Computed binder design against the Tox-REase-5 domain-containing protein from Actinomyces

The binder, a 77-residue minibinder, covers a patch of the target built from the strand S27 to V30, the neighbouring Y38 and L43, and the loop N39 to F41. The turn around Q18 to V22 and residues H26 and T102 lie at its margins. Much of this surface is aromatic or greasy, with exposed backbone at its edges.

Every structure here is a computer model, and every reported effect rests on a structure prediction model's own rating of the interface, not on a laboratory measurement.

Target sequence: MGIATVLGSARAQRYEEQVTGVPIKHSYIVNGVEFDGYNGFALVDAKGPGYDPLIKGDWSREPKSTPRKVDPVTGKVTPKKKGLIETAEDQVEAVRATGTDTPIQWHIAEKDTFDTLREKQYWGEFPVEIELIHTPPN

Starting binder sequence: DSELLKEILRIAKLLLKAMEKGDKKAARKYAKELRRLVREFKKQNSREEIIKITKKYGADFQIALAYAMNGPAIYKR

Co-folded model of the target and the binder:
Amino acid sequence: MGIATVLGSARAQRYEEQVTGVPIKHSYIVNGVEFDGYNGFALVDAKGPGYDPLIKGDWSREPKSTPRKVDPVTGKVTPKKKGLIETAEDQVEAVRATGTDTPIQWHIAEKDTFDTLREKQYWGEFPVEIELIHTPPN
Amino acid sequence: DSELLKEILRIAKLLLKAMEKGDKKAARKYAKELRRLVREFKKQNSREEIIKITKKYGADFQIALAYAMNGPAIYKR
């Protein structure tokens, strides 16, 4: 684990708190799906720094869902992780299931990540129900 | 702080207490009143100010607002 990884984690935590105004241990649960906060108008999710290297240029390393895995020799469990697209789809479905039209906003720290998600949204590869907002880190 | 904001904060605290007690009648009553007050507050203040205030008063206030404006299905744990 490098210094950059530690700083990125700390920066991501500060970014979430910048967007929501609350400590990172808080989340909003809608039909079992987590959101980072509520700003008086919309449910909000914060995508902090660190995504640009993952999605620039080839999208093949974008945060995709990864399955749960068990190492057949050691028994070590790697838990399932949702990627950005699955997360977005689950959030839209969760709100839709409430029967409300509560808006969802994603605050994206890095410009290239924001532009990429907007392009995917334009081509129907990211839910149109989510408002994408470029919110630079403080 | 405006007199309207003071009343919003007061009703939000009452709503939170009712939610903590599981008092559904009281929670429904306070949620209805909080919605009315917040709609009025939104007419008098910019979007930016409302977002700033919501951040300022923190997680408990955000929970009360989410419950009142969107129903109990949006509940923070």

In the starting model, binder helices 2 and 3 met target F41 through K42, R47, I50 and I51. Helix 4 lay over Y28 and Y38, and a short binder strand, I74 to K76, ran beside the target strand at S27 to V30. Each round below was built on the best design so far.

1. Round 1 tested A66Y. A66, on binder helix 4, was a small side chain touching target Y28 and Y38. With the replacement the modelled interface improved, and A66Y was carried forward. Y66 kept both neighbours and reached L43 as well. Elsewhere, binder R47 formed a salt bridge with target E131, and the backbone pairing with I29 passed from binder Y75 to I74. The likely reason is that a large aromatic side chain covers more of this tyrosine-rich patch than a methyl group can.

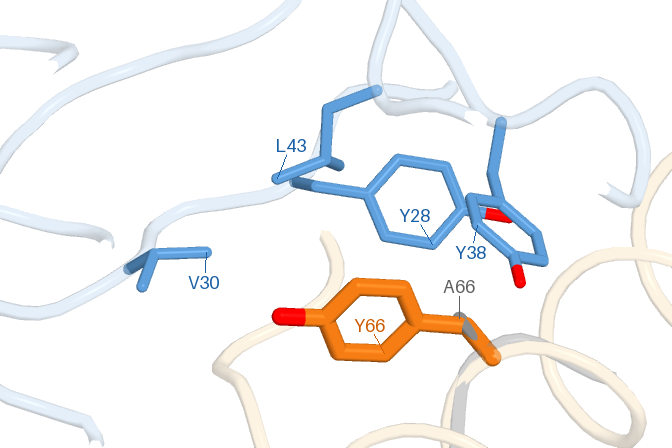
Close-up of A66Y, with the old side chain in gray, the new one in orange, and target residues Y28, V30, Y38 and L43 in blue. In every panel, a dashed line is a polar contact in that particular model; the text goes by what most predictions agree on, which may be fewer bonds.

2. Round 2 combined Y66I and N70Y, both on binder helix 4. Y66 rested against target Y28, Y38 and L43, while N70 hydrogen-bonded to Y38 and T102 and sat against T102. The modelled interface deteriorated sharply, and the best design so far was kept. The model no longer placed the binder with confidence, so no new contacts can be read. One replacement removed an aromatic ring and the other an amide; either loss could have hurt, and the pair cannot be separated.

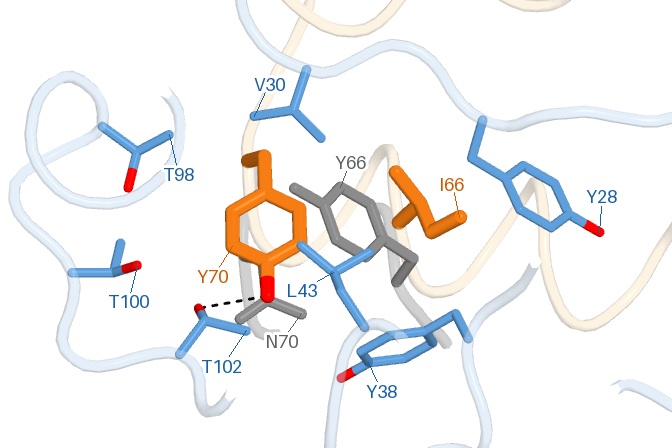
Close-up of Y66I and N70Y, with target residues Y28, Y38, L43 and T102 among those drawn.

3. Round 3 paired K42F with L65Y. On binder helix 2, K42 hydrogen-bonded to the backbone of target G40 and lay along F41; on helix 4, L65 sat against Y38. Again the modelled interface deteriorated by a wide margin, and neither replacement was kept. The binder's placement was too uncertain to show what F42 or Y65 touched. Phenylalanine cannot make the hydrogen bond that K42 made, which may be part of the cause, but L65Y was never tested apart from it.

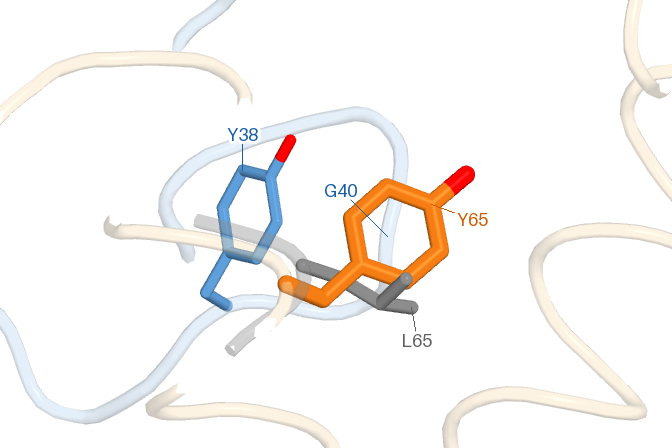
Close-up of L65Y, with target residues Y38 and G40.

4. Round 4 brought in Q44E and I74E. Q44, on binder helix 2, had no lasting contact with the target. I74, on the binder strand, paired through its backbone with target I29 and also lay against that residue. The modelled interface improved, and both replacements were carried forward. E74 kept the same pairing and the same neighbour, E44 still touched nothing, and the unchanged binder K76 gained a salt bridge with target E34. These contacts do not settle which replacement helped, or why.

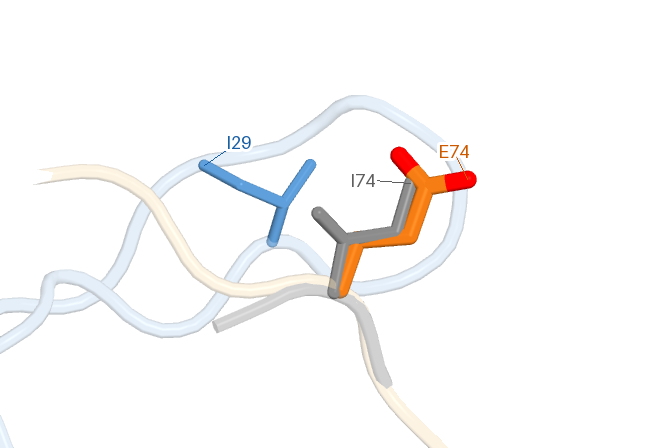
Close-up of I74E, with target residue I29.

5. Round 5 joined K55R to Y66Q. K55, on binder helix 3, sat against target T20 and G21, and Y66 covered Y28, Y38 and L43. The result was a large deterioration of the modelled interface, so the best design so far stood. R55 hydrogen-bonded to the backbone of Q18 and V19, yet Q66 no longer reached L43, and binder K42, I50 and I51 all lost F41. The smaller, non-aromatic glutamine is a plausible culprit, though K55R cannot be cleared.

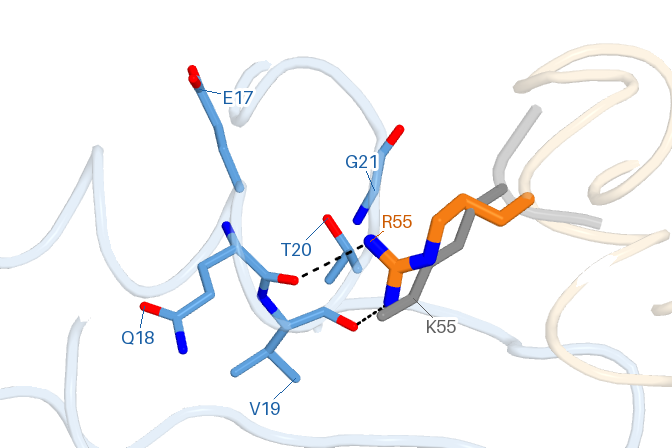
Close-up of K55R, with target residues E17, Q18, V19, T20 and G21.

6. Round 6 made one replacement, E74N, on the binder strand, where E74 paired through its backbone with target I29 and lay against it. The modelled interface deteriorated, and E74 was retained. N74 held exactly the same contacts, and binder K55 even gained a hydrogen bond to the backbone of Q18. The contacts therefore do not explain the drop. Asparagine does lack glutamate's negative charge, which may matter here, but that is only an inference.

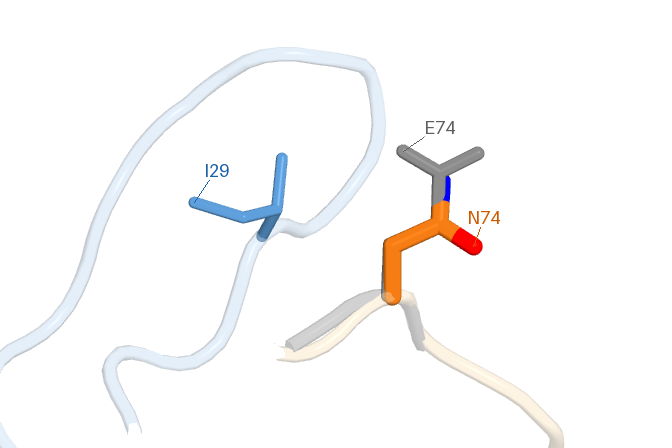
Close-up of E74N, with target residue I29.

7. Round 7 tried Y66R together with E74D. Y66 lay among target Y28, Y38 and L43; E74 paired with I29 through its backbone and touched its side chain. The modelled interface deteriorated sharply, and both original residues stayed. No trustworthy placement of the binder emerged, so the new contacts are unknown. Arginine brings a positive charge and no aromatic ring to a largely aromatic patch, a likely handicap, while the share owed to E74D remains open.

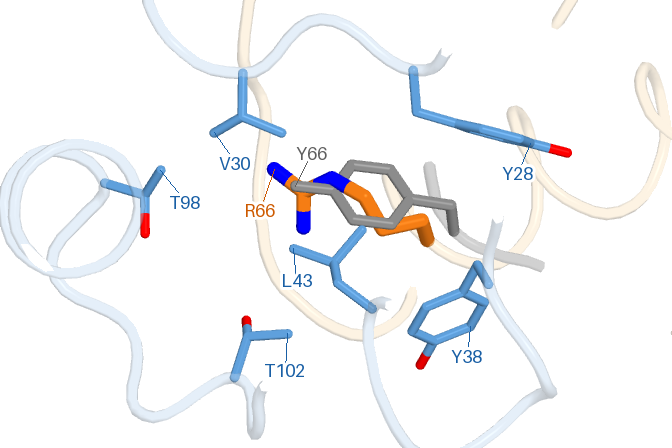
Close-up of Y66R, with target residues Y28, Y38, L43 and T102 among those drawn.

8. Round 8 examined K42I alone. K42, on binder helix 2, hydrogen-bonded to the backbone of target G40 and lay along F41. The modelled interface deteriorated, and K42 was kept. I42 made no lasting contact with the target, and binder I50 lost its hold on F41, although K55 gained a hydrogen bond to the backbone of Q18. Isoleucine has no polar group to replace the lysine's hydrogen bond, which probably accounts for part of the loss.

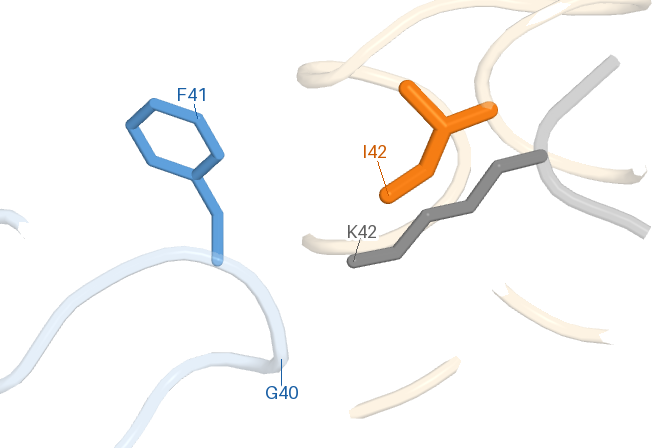
Close-up of K42I, with target residues G40 and F41.

9. Round 9 combined Q62W and A73T. Q62, on binder helix 4, hydrogen-bonded to the backbone of target T20. A73, in the loop before the binder strand, made only slight contact with I29 and V30. The modelled interface deteriorated severely, and neither replacement was adopted. The binder's position became too uncertain to interpret. Tryptophan is much bulkier than glutamine and lacks its amide, so Q62W may well have done harm, but A73T was not examined separately.

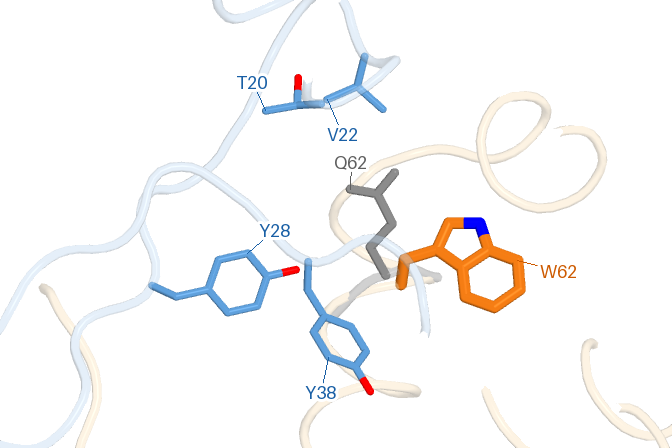
Close-up of Q62W, laid onto the earlier design's pose, with target residues T20, V22, Y28 and Y38.

10. Round 10 put I50D on binder helix 3 and M69H on helix 4. I50 sat against target F41, and M69 grazed Y38. The modelled interface deteriorated sharply, leaving the best design so far in place. The binder moved on the target: D50 and H69 had no lasting contacts, K42 lost both G40 and F41, and I51 lost F41. A charged aspartate is a poor partner for a phenylalanine ring, which may have loosened this corner, though M69H came with it.

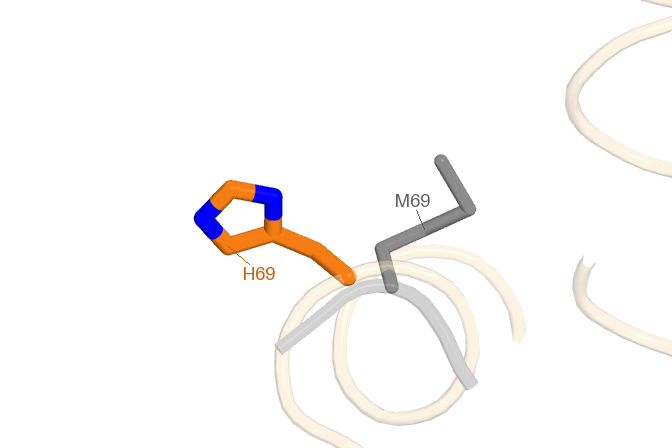
Close-up of M69H, with the old binder laid onto the new pose and no target residue near enough to be drawn.

11. Round 11 reversed a charge with R47E. On binder helix 3, R47 lay against target F41 and formed a salt bridge with E131. The modelled interface held about level, so the replacement was not carried forward. E47 still touched F41 but, sharing the negative charge of E131, had no salt bridge. The inference is that this bridge added little to the predicted interface.

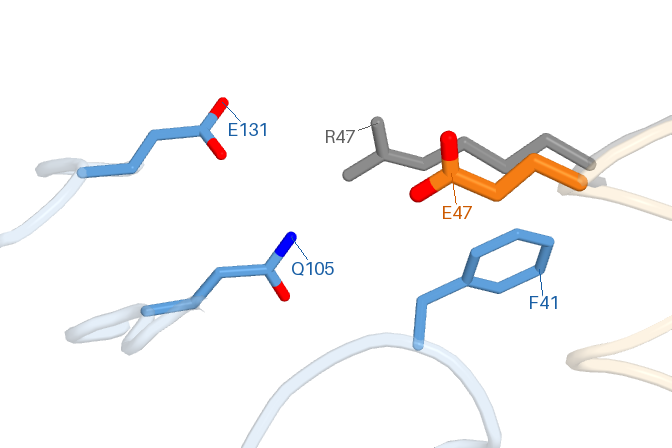
Close-up of R47E, with target residues F41, Q105 and E131.

12. Round 12 paired R47M with Y66R. R47 touched target F41 and bridged to E131, while Y66 rested on Y28, Y38 and L43. A steep deterioration of the modelled interface followed, and both replacements were dropped. The model gave no dependable placement. Since R47E had cost almost nothing, losing the salt bridge is unlikely to be the whole story. Putting a charge in place of the ring at position 66 is the likelier problem, but methionine at 47 was not tested alone.

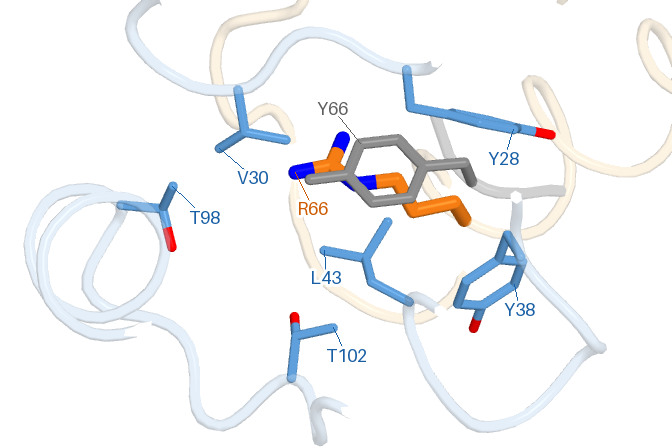
Close-up of Y66R, with target residues Y28, Y38, L43 and T102 among those drawn.

13. Round 13 introduced T54S on binder helix 3 and A59W on helix 4. T54 sat against target N39, and A59 against V22. The modelled interface deteriorated, and the earlier residues were kept. S54 made only faint contact with Y38, N39 and G40, whereas W59 spread over V22, H26, S27 and Y28. Binder K55 gained a hydrogen bond to the backbone of Q18, and I63 drew away from Y28. The broader contact did not pay off, and the model does not show why.

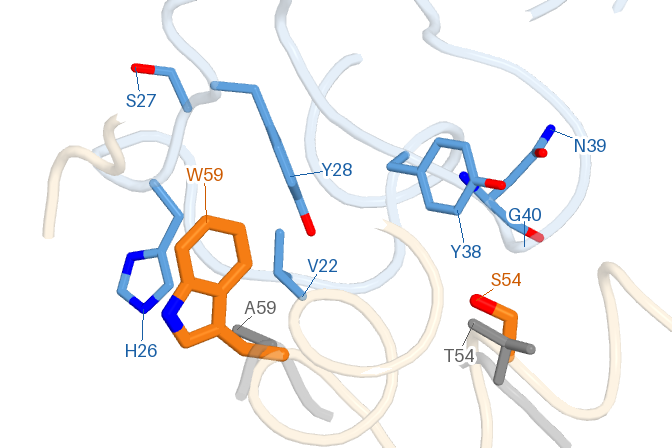
Close-up of T54S and A59W, with target residues V22, H26, Y28 and N39 among those drawn.

14. Round 14 joined L16V to K76V. L16, on binder helix 1, had no lasting target contact. K76, on the binder strand, paired through its backbone with target S27, lay against I29 and formed a salt bridge with E34. The modelled interface improved, and both replacements were carried forward. V76 kept S27 and I29 but gave up the bridge. Binder Y75 gained a hydrogen bond to H26, and K55 one to the backbone of Q18. Valine suits a strand and the greasy I29, a possible reason, although L16V was not isolated.

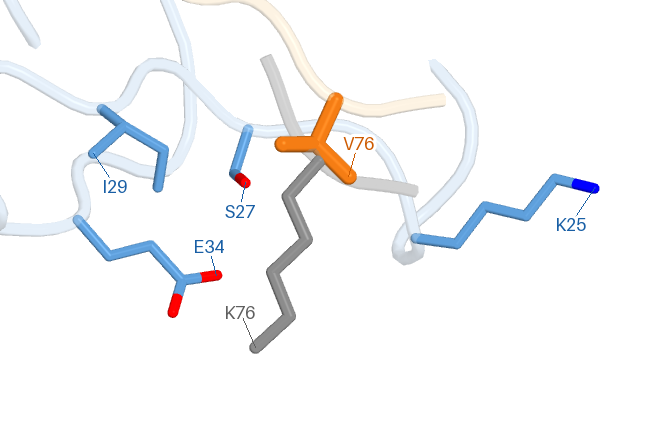
Close-up of K76V, with target residues K25, S27, I29 and E34.

15. Round 15 placed V38F and K42R together on binder helix 2. V38 had no lasting target contact; K42 hydrogen-bonded to the backbone of target G40 and lay along F41. The modelled interface deteriorated, and neither replacement was kept. F38 now touched G40, but R42 kept only F41. Binder R47 lost its salt bridge with E131, and Q62 and I63 lost their backbone hydrogen bonds to Y28. The lost G40 bond may have contributed, but this pair does not say which replacement was to blame.

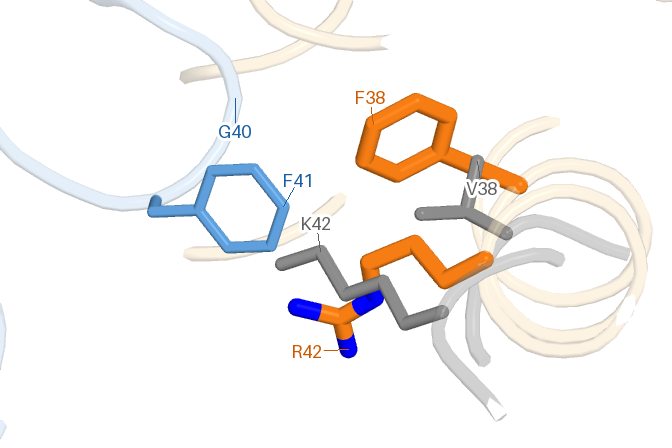
Close-up of V38F and K42R, with target residues G40 and F41.

16. Round 16 tested K42R by itself, at the same lysine contacting target G40 and F41. The modelled interface deteriorated here too, and K42 stayed. R42 kept both the hydrogen bond to the G40 backbone and the contact with F41, so its own contacts do not explain the decline. Farther away, binder Q62 lost its backbone hydrogen bond to Y28, and Y75 drew off S27. Arginine is bulkier than lysine and may fit less easily, but that is a tentative reading.

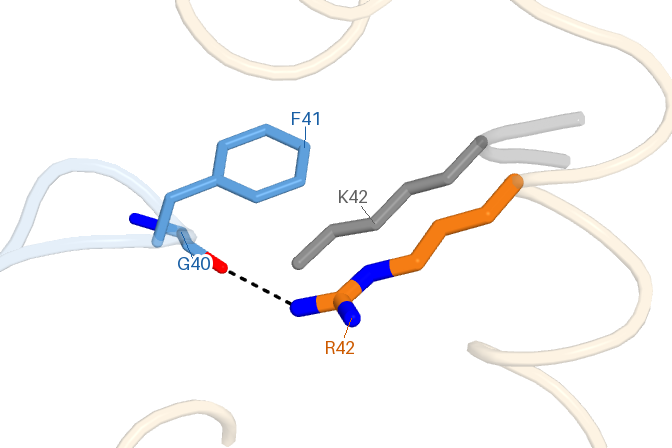
Close-up of K42R, with target residues G40 and F41.

The best design overall was the one reached in round 14. It carries L16V, Q44E, A66Y, I74E and K76V, and its modelled interface is far better than that of the starting design.

Final binder sequence: DSELLKEILRIAKLLVKAMEKGDKKAARKYAKELRRLVREFKKENSREEIIKITKKYGADFQIALYYAMNGPAEYVR

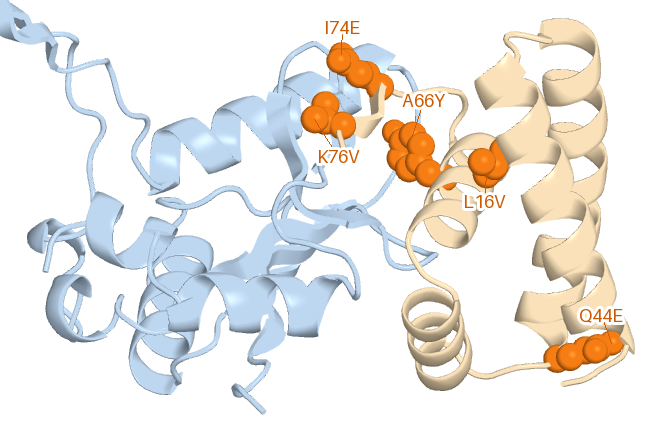
The whole final complex, with the target in pale blue, the binder in pale orange, and the side chains that differ from the start as orange spheres.

The predictions favor a binder that treats this surface as several distinct zones. Over target Y28, Y38 and L43, position 66 calls for a large aromatic side chain: tyrosine improved on alanine, and every design that replaced it with isoleucine, glutamine or arginine fell sharply, though always alongside a second replacement. At target G40 and F41, position 42 favors lysine. Isoleucine and arginine each lowered the prediction alone, so neither greasiness nor positive charge by itself is enough. Nearby, I50 offers F41 a greasy partner, and aspartate there is best avoided, with the caution that it was tested only in a pair. Position 47 is more forgiving, since glutamate did about as well as arginine.

Along the target strand, the binder strand needs its backbone pairing with I29 and S27. Glutamate at 74 was predicted to be better than asparagine, and valine at 76 is a reasonable choice, though its benefit arrived together with L16V. The polar side chains of Q62 and N70 hydrogen-bond at the edges of the patch and are sensibly kept; their bulky replacements fared badly, but only in combination. Finally, added contact is no guarantee of a better prediction, as the pair containing A59W showed.